# Tuning a nanobody against an acylphosphatase

The target was an acylphosphatase from Nitrososphaeria, possibly one domain of the full protein.

Target sequence: MNDLDWNKDGQIKVRVHIIVKGKVQGVYFRQNAQRVCNGYGVTGWVRNMEDGSVETILEGDKNSVEDAISWFKVGPPSAHVEKIELRYDRYSGEFQDFKINY

The binder was a 116-residue nanobody, numbered here sequentially rather than by an antibody scheme.

Starting nanobody: EVQLVESGGGLVQAGGSLRLFCAASGFTLSNYLVAWLRQAPGKRREWVALIFRYGGTLYADSVKDRFTISRDNAKNTVSLQMNSLKPEDTAIYFCARISATSPPLWGQGTQVTVSS

Predicted structure:
Amino acid sequence: MNDLDWNKDGQIKVRVHIIVKGKVQGVYFRQNAQRVCNGYGVTGWVRNMEDGSVETILEGDKNSVEDAISWFKVGPPSAHVEKIELRYDRYSGEFQDFKINY
Amino acid sequence: EVQLVESGGGLVQAGGSLRLFCAASGFTLSNYLVAWLRQAPGKRREWVALIFRYGGTLYADSVKDRFTISRDNAKNTVSLQMNSLKPEDTAIYFCARISATSPPLWGQGTQVTVSS
């Protein structure tokens, strides 16, 4: 399926900061996040936090970023996402790909 | 009013198959990430299959190669074909609409019971 159907607002670029809480580390969360974001053309990064949460920055067109957010609410099969906290920010354009930060 | 309604559950022998259906009313299901989840007695709800807006799919390891999620846009439904069923697949199965901007929408669930 091409991306035209879900790019209605594709001219609008957004940046979203997300904290994912629950059983979200040690479950391949970052690797799956990278796969999903690459499939949507979403850039940014994802990392594990010392408090057990996962932190991510997503940038891209609004529809693609919001589709990726829907996945972050669920996570990979072994994860148990209990809560996400998110904040929309001004798009910066600083990222060229989606990276796992360690 | 917006709704999801699951159907197709029942009693089946181990090794058998069932097909579950999730029908949406009041909105277009293909505009959302849709998940099948299950809740076995005494356990928390866990997702087993996802279908993305673009058509990509993901499966939990426990059901991979046995379950297939698919979407029928003309009927506004998502289905779950469940093959090679095991007693541990016994659960209430729910479909859910997932979006970035609103809380998940759930159906009431359909019972699947797999006898040994």

The site centred on the target's helical stretch from Asn63 to Val74, the Gly75–Pro77 loop after it, and nearby Tyr40. The nanobody's CDR1 and CDR2 met Tyr40, Asp67, Ser70 and Trp71, while CDR3 lay along the helix. Its framework residues Trp47 and Ala60 rested against the loop.

All structures and binding outcomes here were computed, not measured. Each variant was compared with the current lead, initially the starting nanobody, and only gains were carried forward.

## 1. p.Ala100His

In CDR3, p.Ala100His left predicted binding about the same. Alanine had nestled against the target's Glu66 and Ile69, with backbone hydrogen bonds to Ser70 and Lys73. Histidine kept the packing and added a hydrogen bond to Glu66 but lost the one to Lys73, plausibly an even trade.

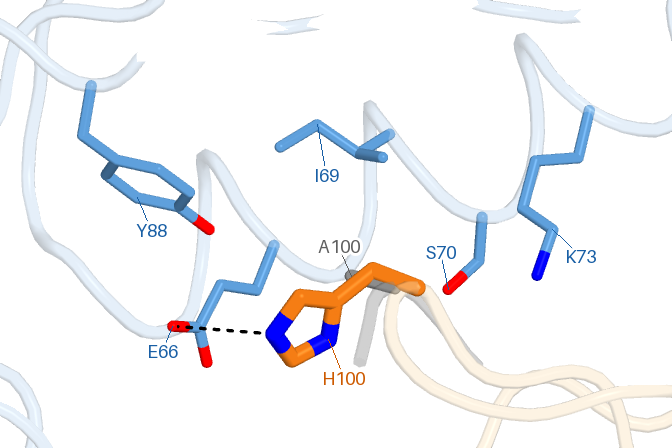
Close-up of p.Ala100His near Glu66, Ile69, Ser70 and Lys73, with the old side chain gray, the new one orange and target residues blue. These views use one predicted model apiece and draw its polar contacts as dashes; the text goes by what most predictions agree on, which may be fewer bonds.

## 2. p.Tyr54Trp

The CDR2 substitution p.Tyr54Trp brought no clear predicted change. Tyrosine had leaned on the target's Tyr40, and tryptophan extended that contact to Gly39. Extra ring surface apparently offered little here.

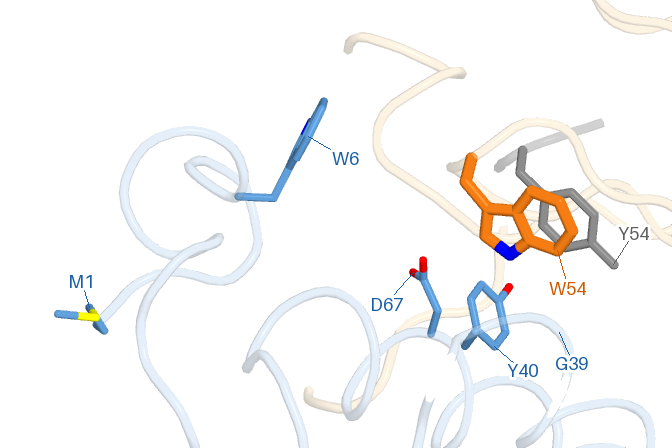
Position 54 in p.Tyr54Trp, with target Gly39, Tyr40 and Asp67.

## 3. p.Arg53Leu

A large predicted loss followed p.Arg53Leu in CDR2. Arginine had lain against the target's Asp67 and formed a salt bridge with it. Leucine cannot pair with a carboxylate, and the variant could not be docked reliably, suggesting that this charge pair helped anchor the nanobody.

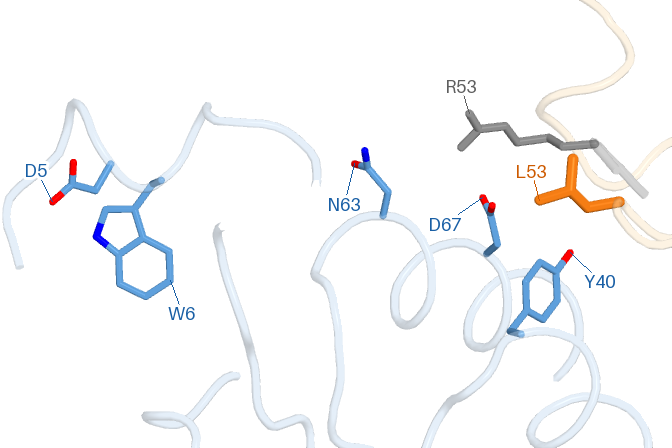
The p.Arg53Leu substitution beside target Tyr40, Asn63 and Asp67.

## 4. p.Thr57Ser

With p.Thr57Ser, also in CDR2, the prediction held level. Neither residue made lasting contact with the target, so removing a methyl group probably had little to disturb.

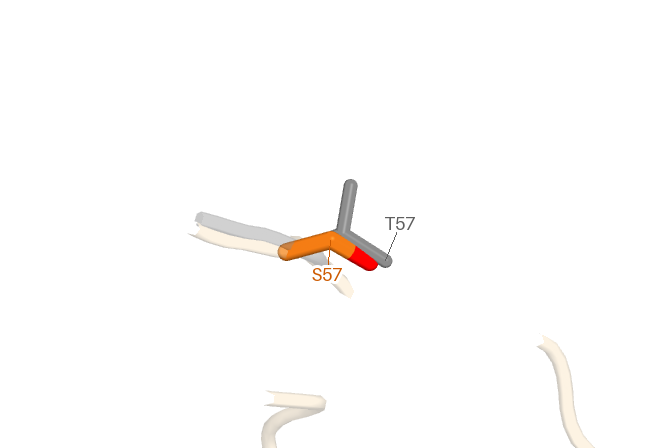
Close-up of p.Thr57Ser, with no target residue near enough to draw.

## 5. p.Phe52Arg

The p.Phe52Arg variant in CDR2 suffered a large predicted loss. Phenylalanine had fitted against the target's Tyr40 and Trp71, whereas arginine left the binding mode uncertain. A flexible, charged chain was probably a poor replacement for a flat ring on this aromatic patch.

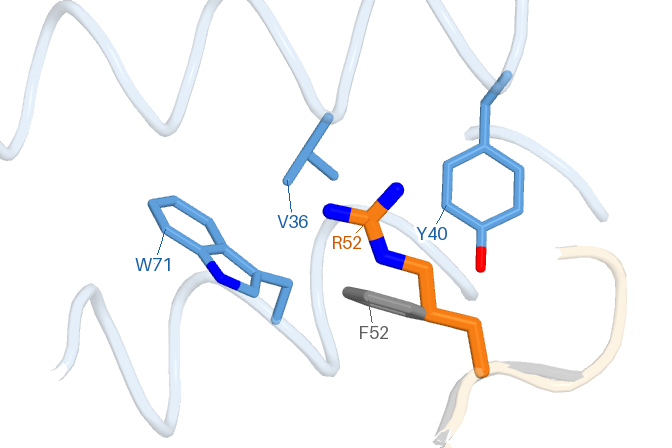
The p.Phe52Arg variant laid onto the earlier design's pose, with target Val36, Tyr40 and Trp71.

## 6. p.Thr101Lys

Predicted binding was essentially unchanged by p.Thr101Lys in CDR3. Threonine had only grazed the target's Glu66 and Lys73. Lysine formed a salt bridge with Glu66 but also approached the target's Lys62, so attraction and repulsion may have cancelled.

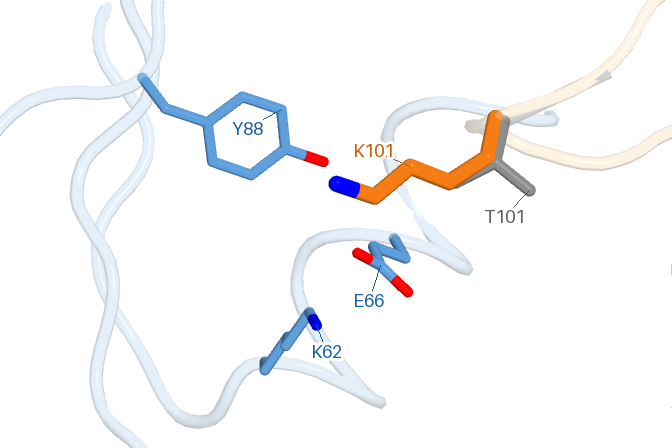
The p.Thr101Lys substitution with target Lys62, Glu66 and Tyr88.

## 7. p.Ser102Thr

Next along CDR3, p.Ser102Thr was neutral in the prediction. Serine had brushed the target's Lys73, and threonine made a backbone hydrogen bond to it. Such a bond needs no particular side chain, and it brought no evident advantage.

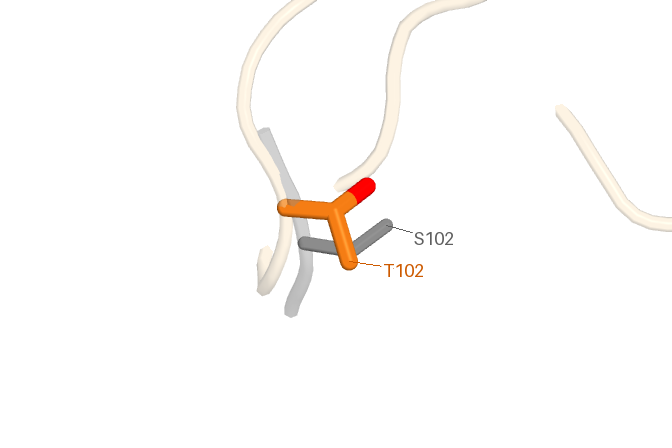
Close-up of p.Ser102Thr, with no target residue within drawing range.

## 8. p.Ala100Ser

Back at CDR3 position 100, p.Ala100Ser gave a predicted loss. Alanine's fit against the target's Glu66 and Ile69 gave way to a complex with no dependable arrangement. Histidine had been tolerated, so polarity alone was not the explanation. Perhaps serine added a polar group without the reach to find a partner.

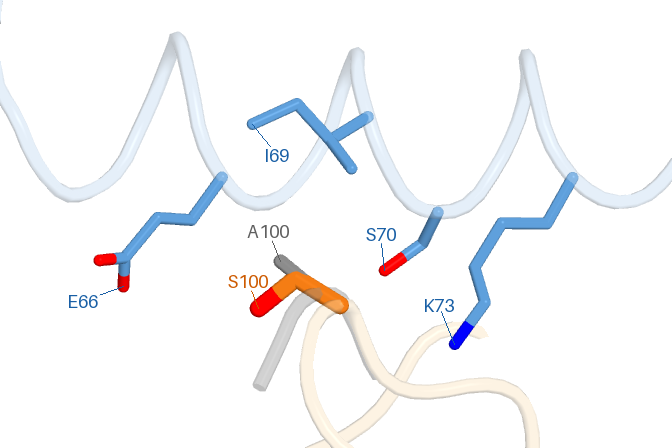
Position 100 in p.Ala100Ser, with target Glu66, Ile69, Ser70 and Lys73.

## 9. p.Gly56Thr

The CDR2 substitution p.Gly56Thr produced a predicted gain and became the current lead. Glycine had made no consistent target contact, and threonine just reached the target's Tyr40. So light a touch explains little, though replacing flexible glycine may also have steadied the loop.

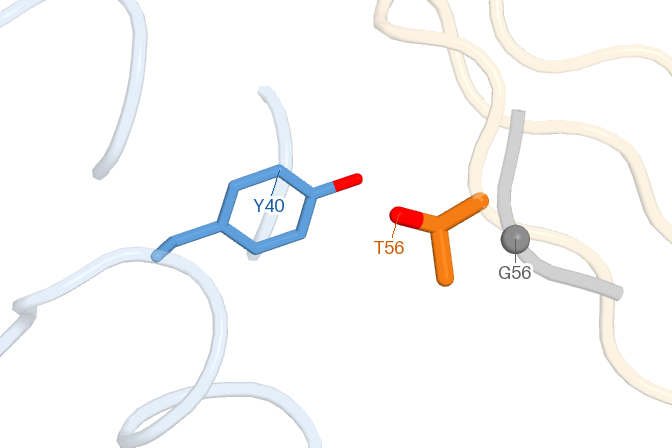
The p.Gly56Thr substitution beside target Tyr40.

## 10. p.Pro104Phe

In CDR3, p.Pro104Phe made no appreciable predicted difference. Proline had not engaged the target, while phenylalanine settled against its Lys73 and Val74. Added contact did not by itself improve the design.

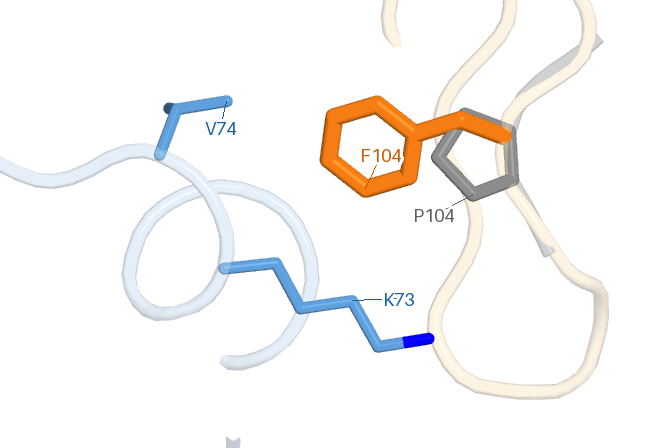
Close-up of p.Pro104Phe with target Lys73 and Val74.

## 11. p.Phe52Ile

A predicted loss came with p.Phe52Ile in CDR2. Isoleucine kept phenylalanine's contact with the target's Tyr40 but not with Trp71. The nanobody's Arg53 also lost a hydrogen bond that it made to the target's Asn63 backbone in the current lead. Together with the arginine variant, this suggested a need for a ring broad enough to span both aromatic partners.

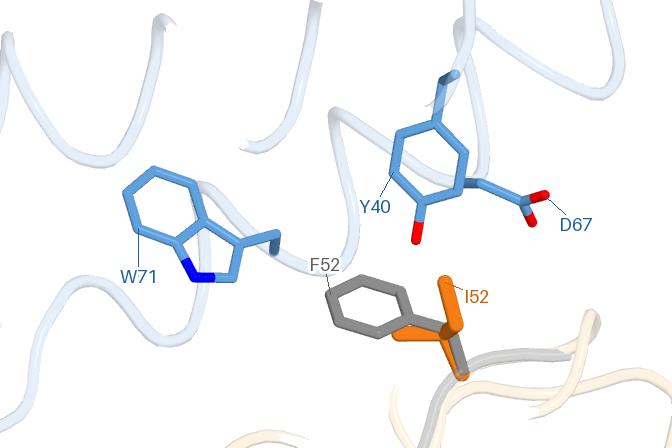
The p.Phe52Ile substitution with target Tyr40, Asp67 and Trp71.

## 12. p.Arg53His

For p.Arg53His in CDR2, the result was a predicted loss. Arginine had lain along the target's Asn63 and Asp67, hydrogen-bonding to the backbone of the first and forming a salt bridge with the second. The histidine variant had no trustworthy placement. Shorter and mostly uncharged, histidine probably shared leucine's inability to supply this pairing.

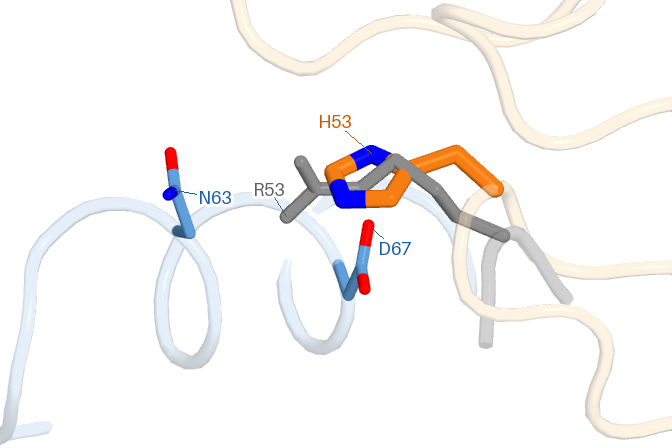
Position 53 in p.Arg53His, with target Asn63 and Asp67.

## 13. p.Pro104Ile

The CDR3 variant p.Pro104Ile showed a predicted gain and took over as the current lead, retaining Thr56. Neither proline nor isoleucine touched the target consistently, so the contacts did not explain it. An effect on loop shape was possible, although phenylalanine's neutral result showed that simply removing proline was not enough.

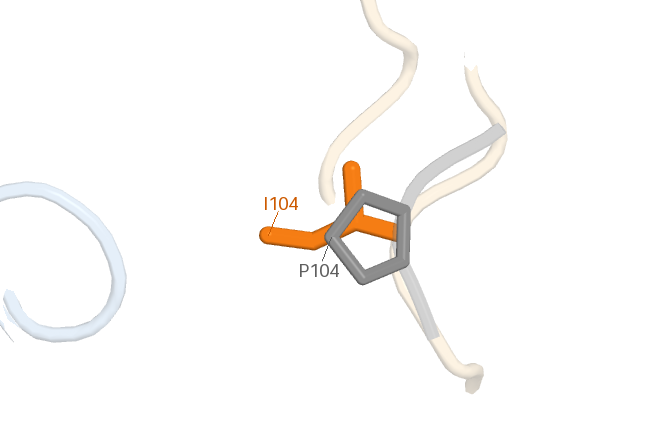
Close-up of p.Pro104Ile, with no target residue close enough to show.

## 14. p.Leu58Lys

In CDR2, p.Leu58Lys led to a predicted loss. Leucine had skimmed the target's Arg35, Val36 and Trp71, while lysine only brushed Val36. The hydrogen bond from the nanobody's Arg53 to the target's Asn63 also disappeared. A positive charge may have been unwelcome beside Arg35 and these nonpolar neighbours.

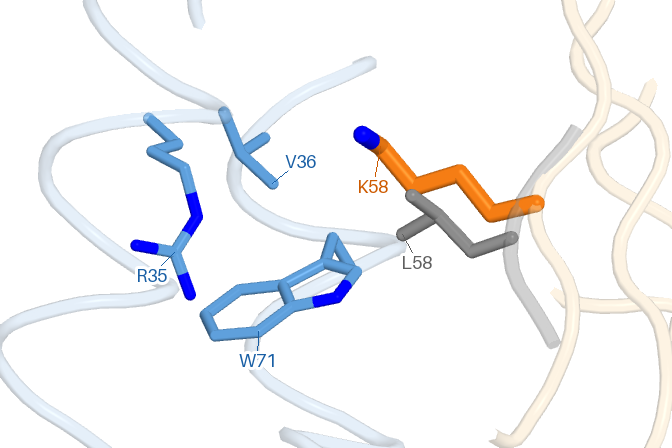
The p.Leu58Lys substitution with target Arg35, Val36 and Trp71.

## 15. p.Ile98Thr

The p.Ile98Thr substitution in CDR3 caused a large predicted loss. Isoleucine had pressed against the target's Ser70, Lys73 and Val74, but smaller, polar threonine made only faint contact with Ser70 and Lys73. The nanobody also lost Ala100's backbone hydrogen bond to Ser70 and Arg44's contact with the target's His80. Isoleucine's greasy bulk thus seemed to help seat the wider interface.

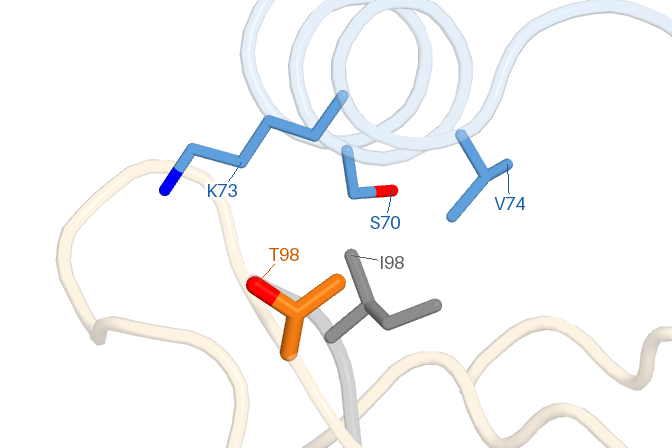
Close-up of p.Ile98Thr with target Ser70, Lys73 and Val74.

## 16. p.Tyr54Phe

The prediction hardly moved with p.Tyr54Phe in CDR2. In the current lead, tyrosine only grazed the target's Tyr40 and Asp67, and phenylalanine kept just the light touch on Asp67. The hydroxyl appeared dispensable.

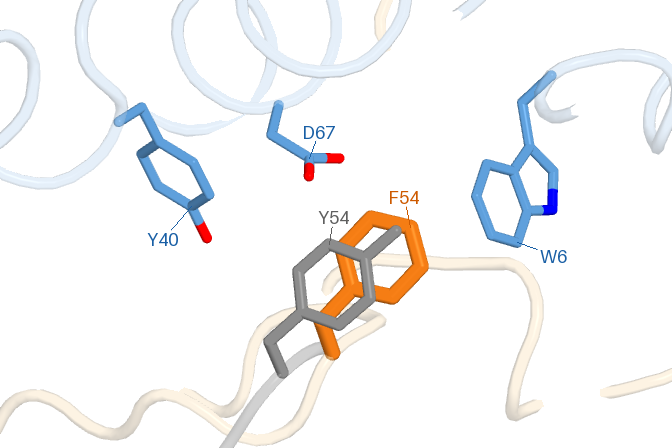
Position 54 in p.Tyr54Phe, with target Trp6, Tyr40 and Asp67.

## 17. p.Leu33His

In CDR1, p.Leu33His resulted in a large predicted loss. Leucine had sat against the target's Ser70, and with histidine no convincing complex emerged. A rigid, polar ring may have fitted badly where a nonpolar chain met the helix.

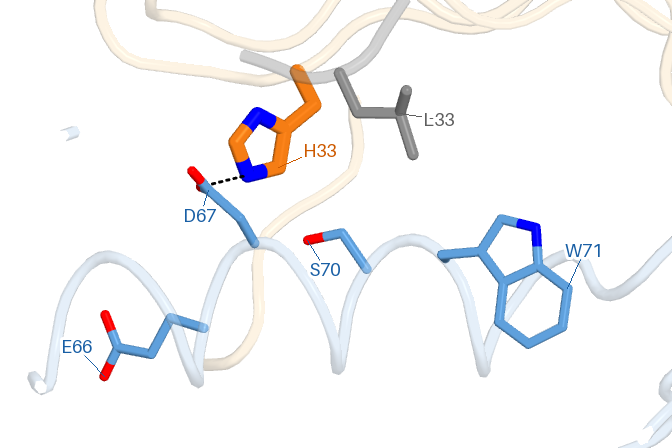
The p.Leu33His substitution with target Glu66, Asp67, Ser70 and Trp71.

## 18. p.Tyr54Arg

The CDR2 substitution p.Tyr54Arg delivered a large predicted gain and joined Thr56 and Ile104 in the current lead. Where tyrosine had brushed the target's Tyr40 and Asp67, arginine lay against Tyr40, hydrogen-bonded to Ser64 and formed a salt bridge with Asp67. The nanobody's Ile98 lost contact with the target's Val74, apparently an affordable cost. Since the aromatic residues had all performed alike here, arginine's charge and long reach were the likely advantage.

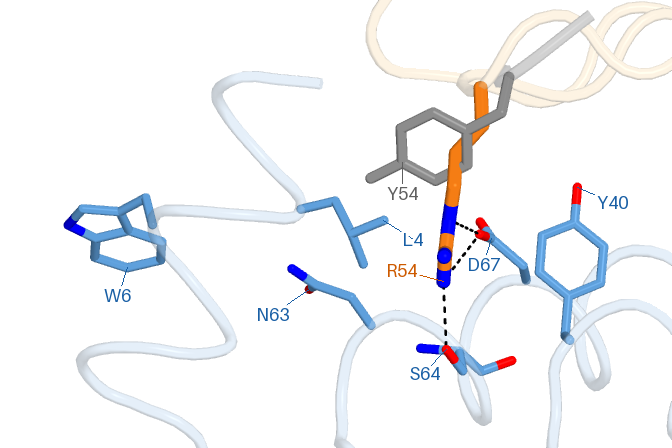
Close-up of p.Tyr54Arg with target Tyr40, Asn63, Ser64 and Asp67.

## 19. p.Ser99Asp

In CDR3, p.Ser99Asp yielded neither a predicted gain nor a loss. Both residues made a backbone hydrogen bond to the target's Lys73, and aspartate's charge added no salt bridge. The nanobody's Arg44 lost contact with the target's His80, without evident penalty.

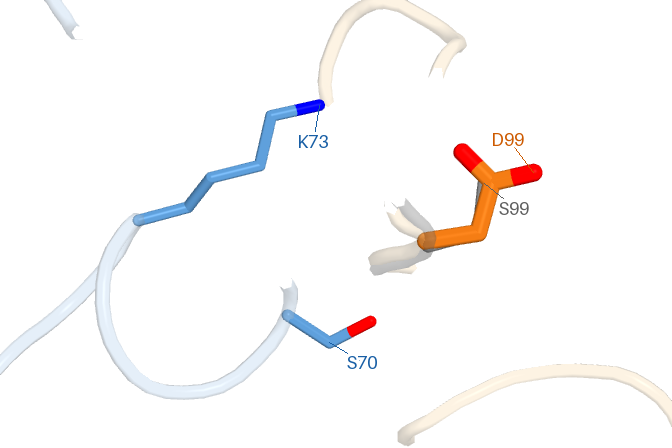
The p.Ser99Asp substitution with target Ser70 and Lys73.

## The final design

The best design was variant 18, combining p.Tyr54Arg, p.Gly56Thr and p.Pro104Ile. It showed a large predicted gain over the start, with a confidently modelled interface.

Final nanobody: EVQLVESGGGLVQAGGSLRLFCAASGFTLSNYLVAWLRQAPGKRREWVALIFRRGTTLYADSVKDRFTISRDNAKNTVSLQMNSLKPEDTAIYFCARISATSPILWGQGTQVTVSS

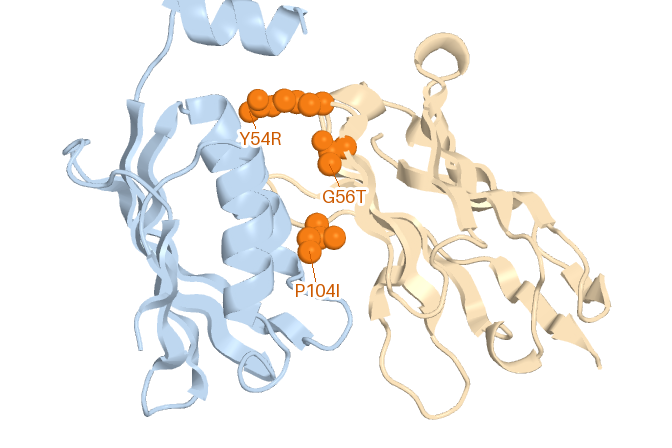
The whole final complex, with the target pale blue, the nanobody pale orange and side chains that differ from the start as orange spheres.

## What this target wants from a binder

The predictions favored arginine at both nanobody positions 53 and 54, facing the helix's acidic patch. In the final model both paired with the target's Asp67, while Arg53 also reached Glu66 and the Asn63 backbone, and Arg54 reached Ser64 and Tyr40. Positive charge was not useful everywhere: it was neutral at binder position 101 and unfavorable at 52 and 58.

Beside that charged anchor, the models favored nonpolar side chains: an aromatic Phe52 spanning the target's Tyr40 and Trp71, and aliphatic Leu33 and Ile98 against Ser70. Leu58, Thr56 and Ile104 were also preferred, though their contacts were light or absent.

CDR3 held the target's Ser70 and Lys73 through backbone hydrogen bonds and tolerated several side-chain changes from 99 to 102, although serine at 100 was disfavored. The nanobody's Trp47 and Ala60 covered the target's proline-rich loop but were never varied.

Above all, the predictions argued against removing Arg53's charge, replacing Phe52's ring, or putting polar residues in place of Leu33 and Ile98.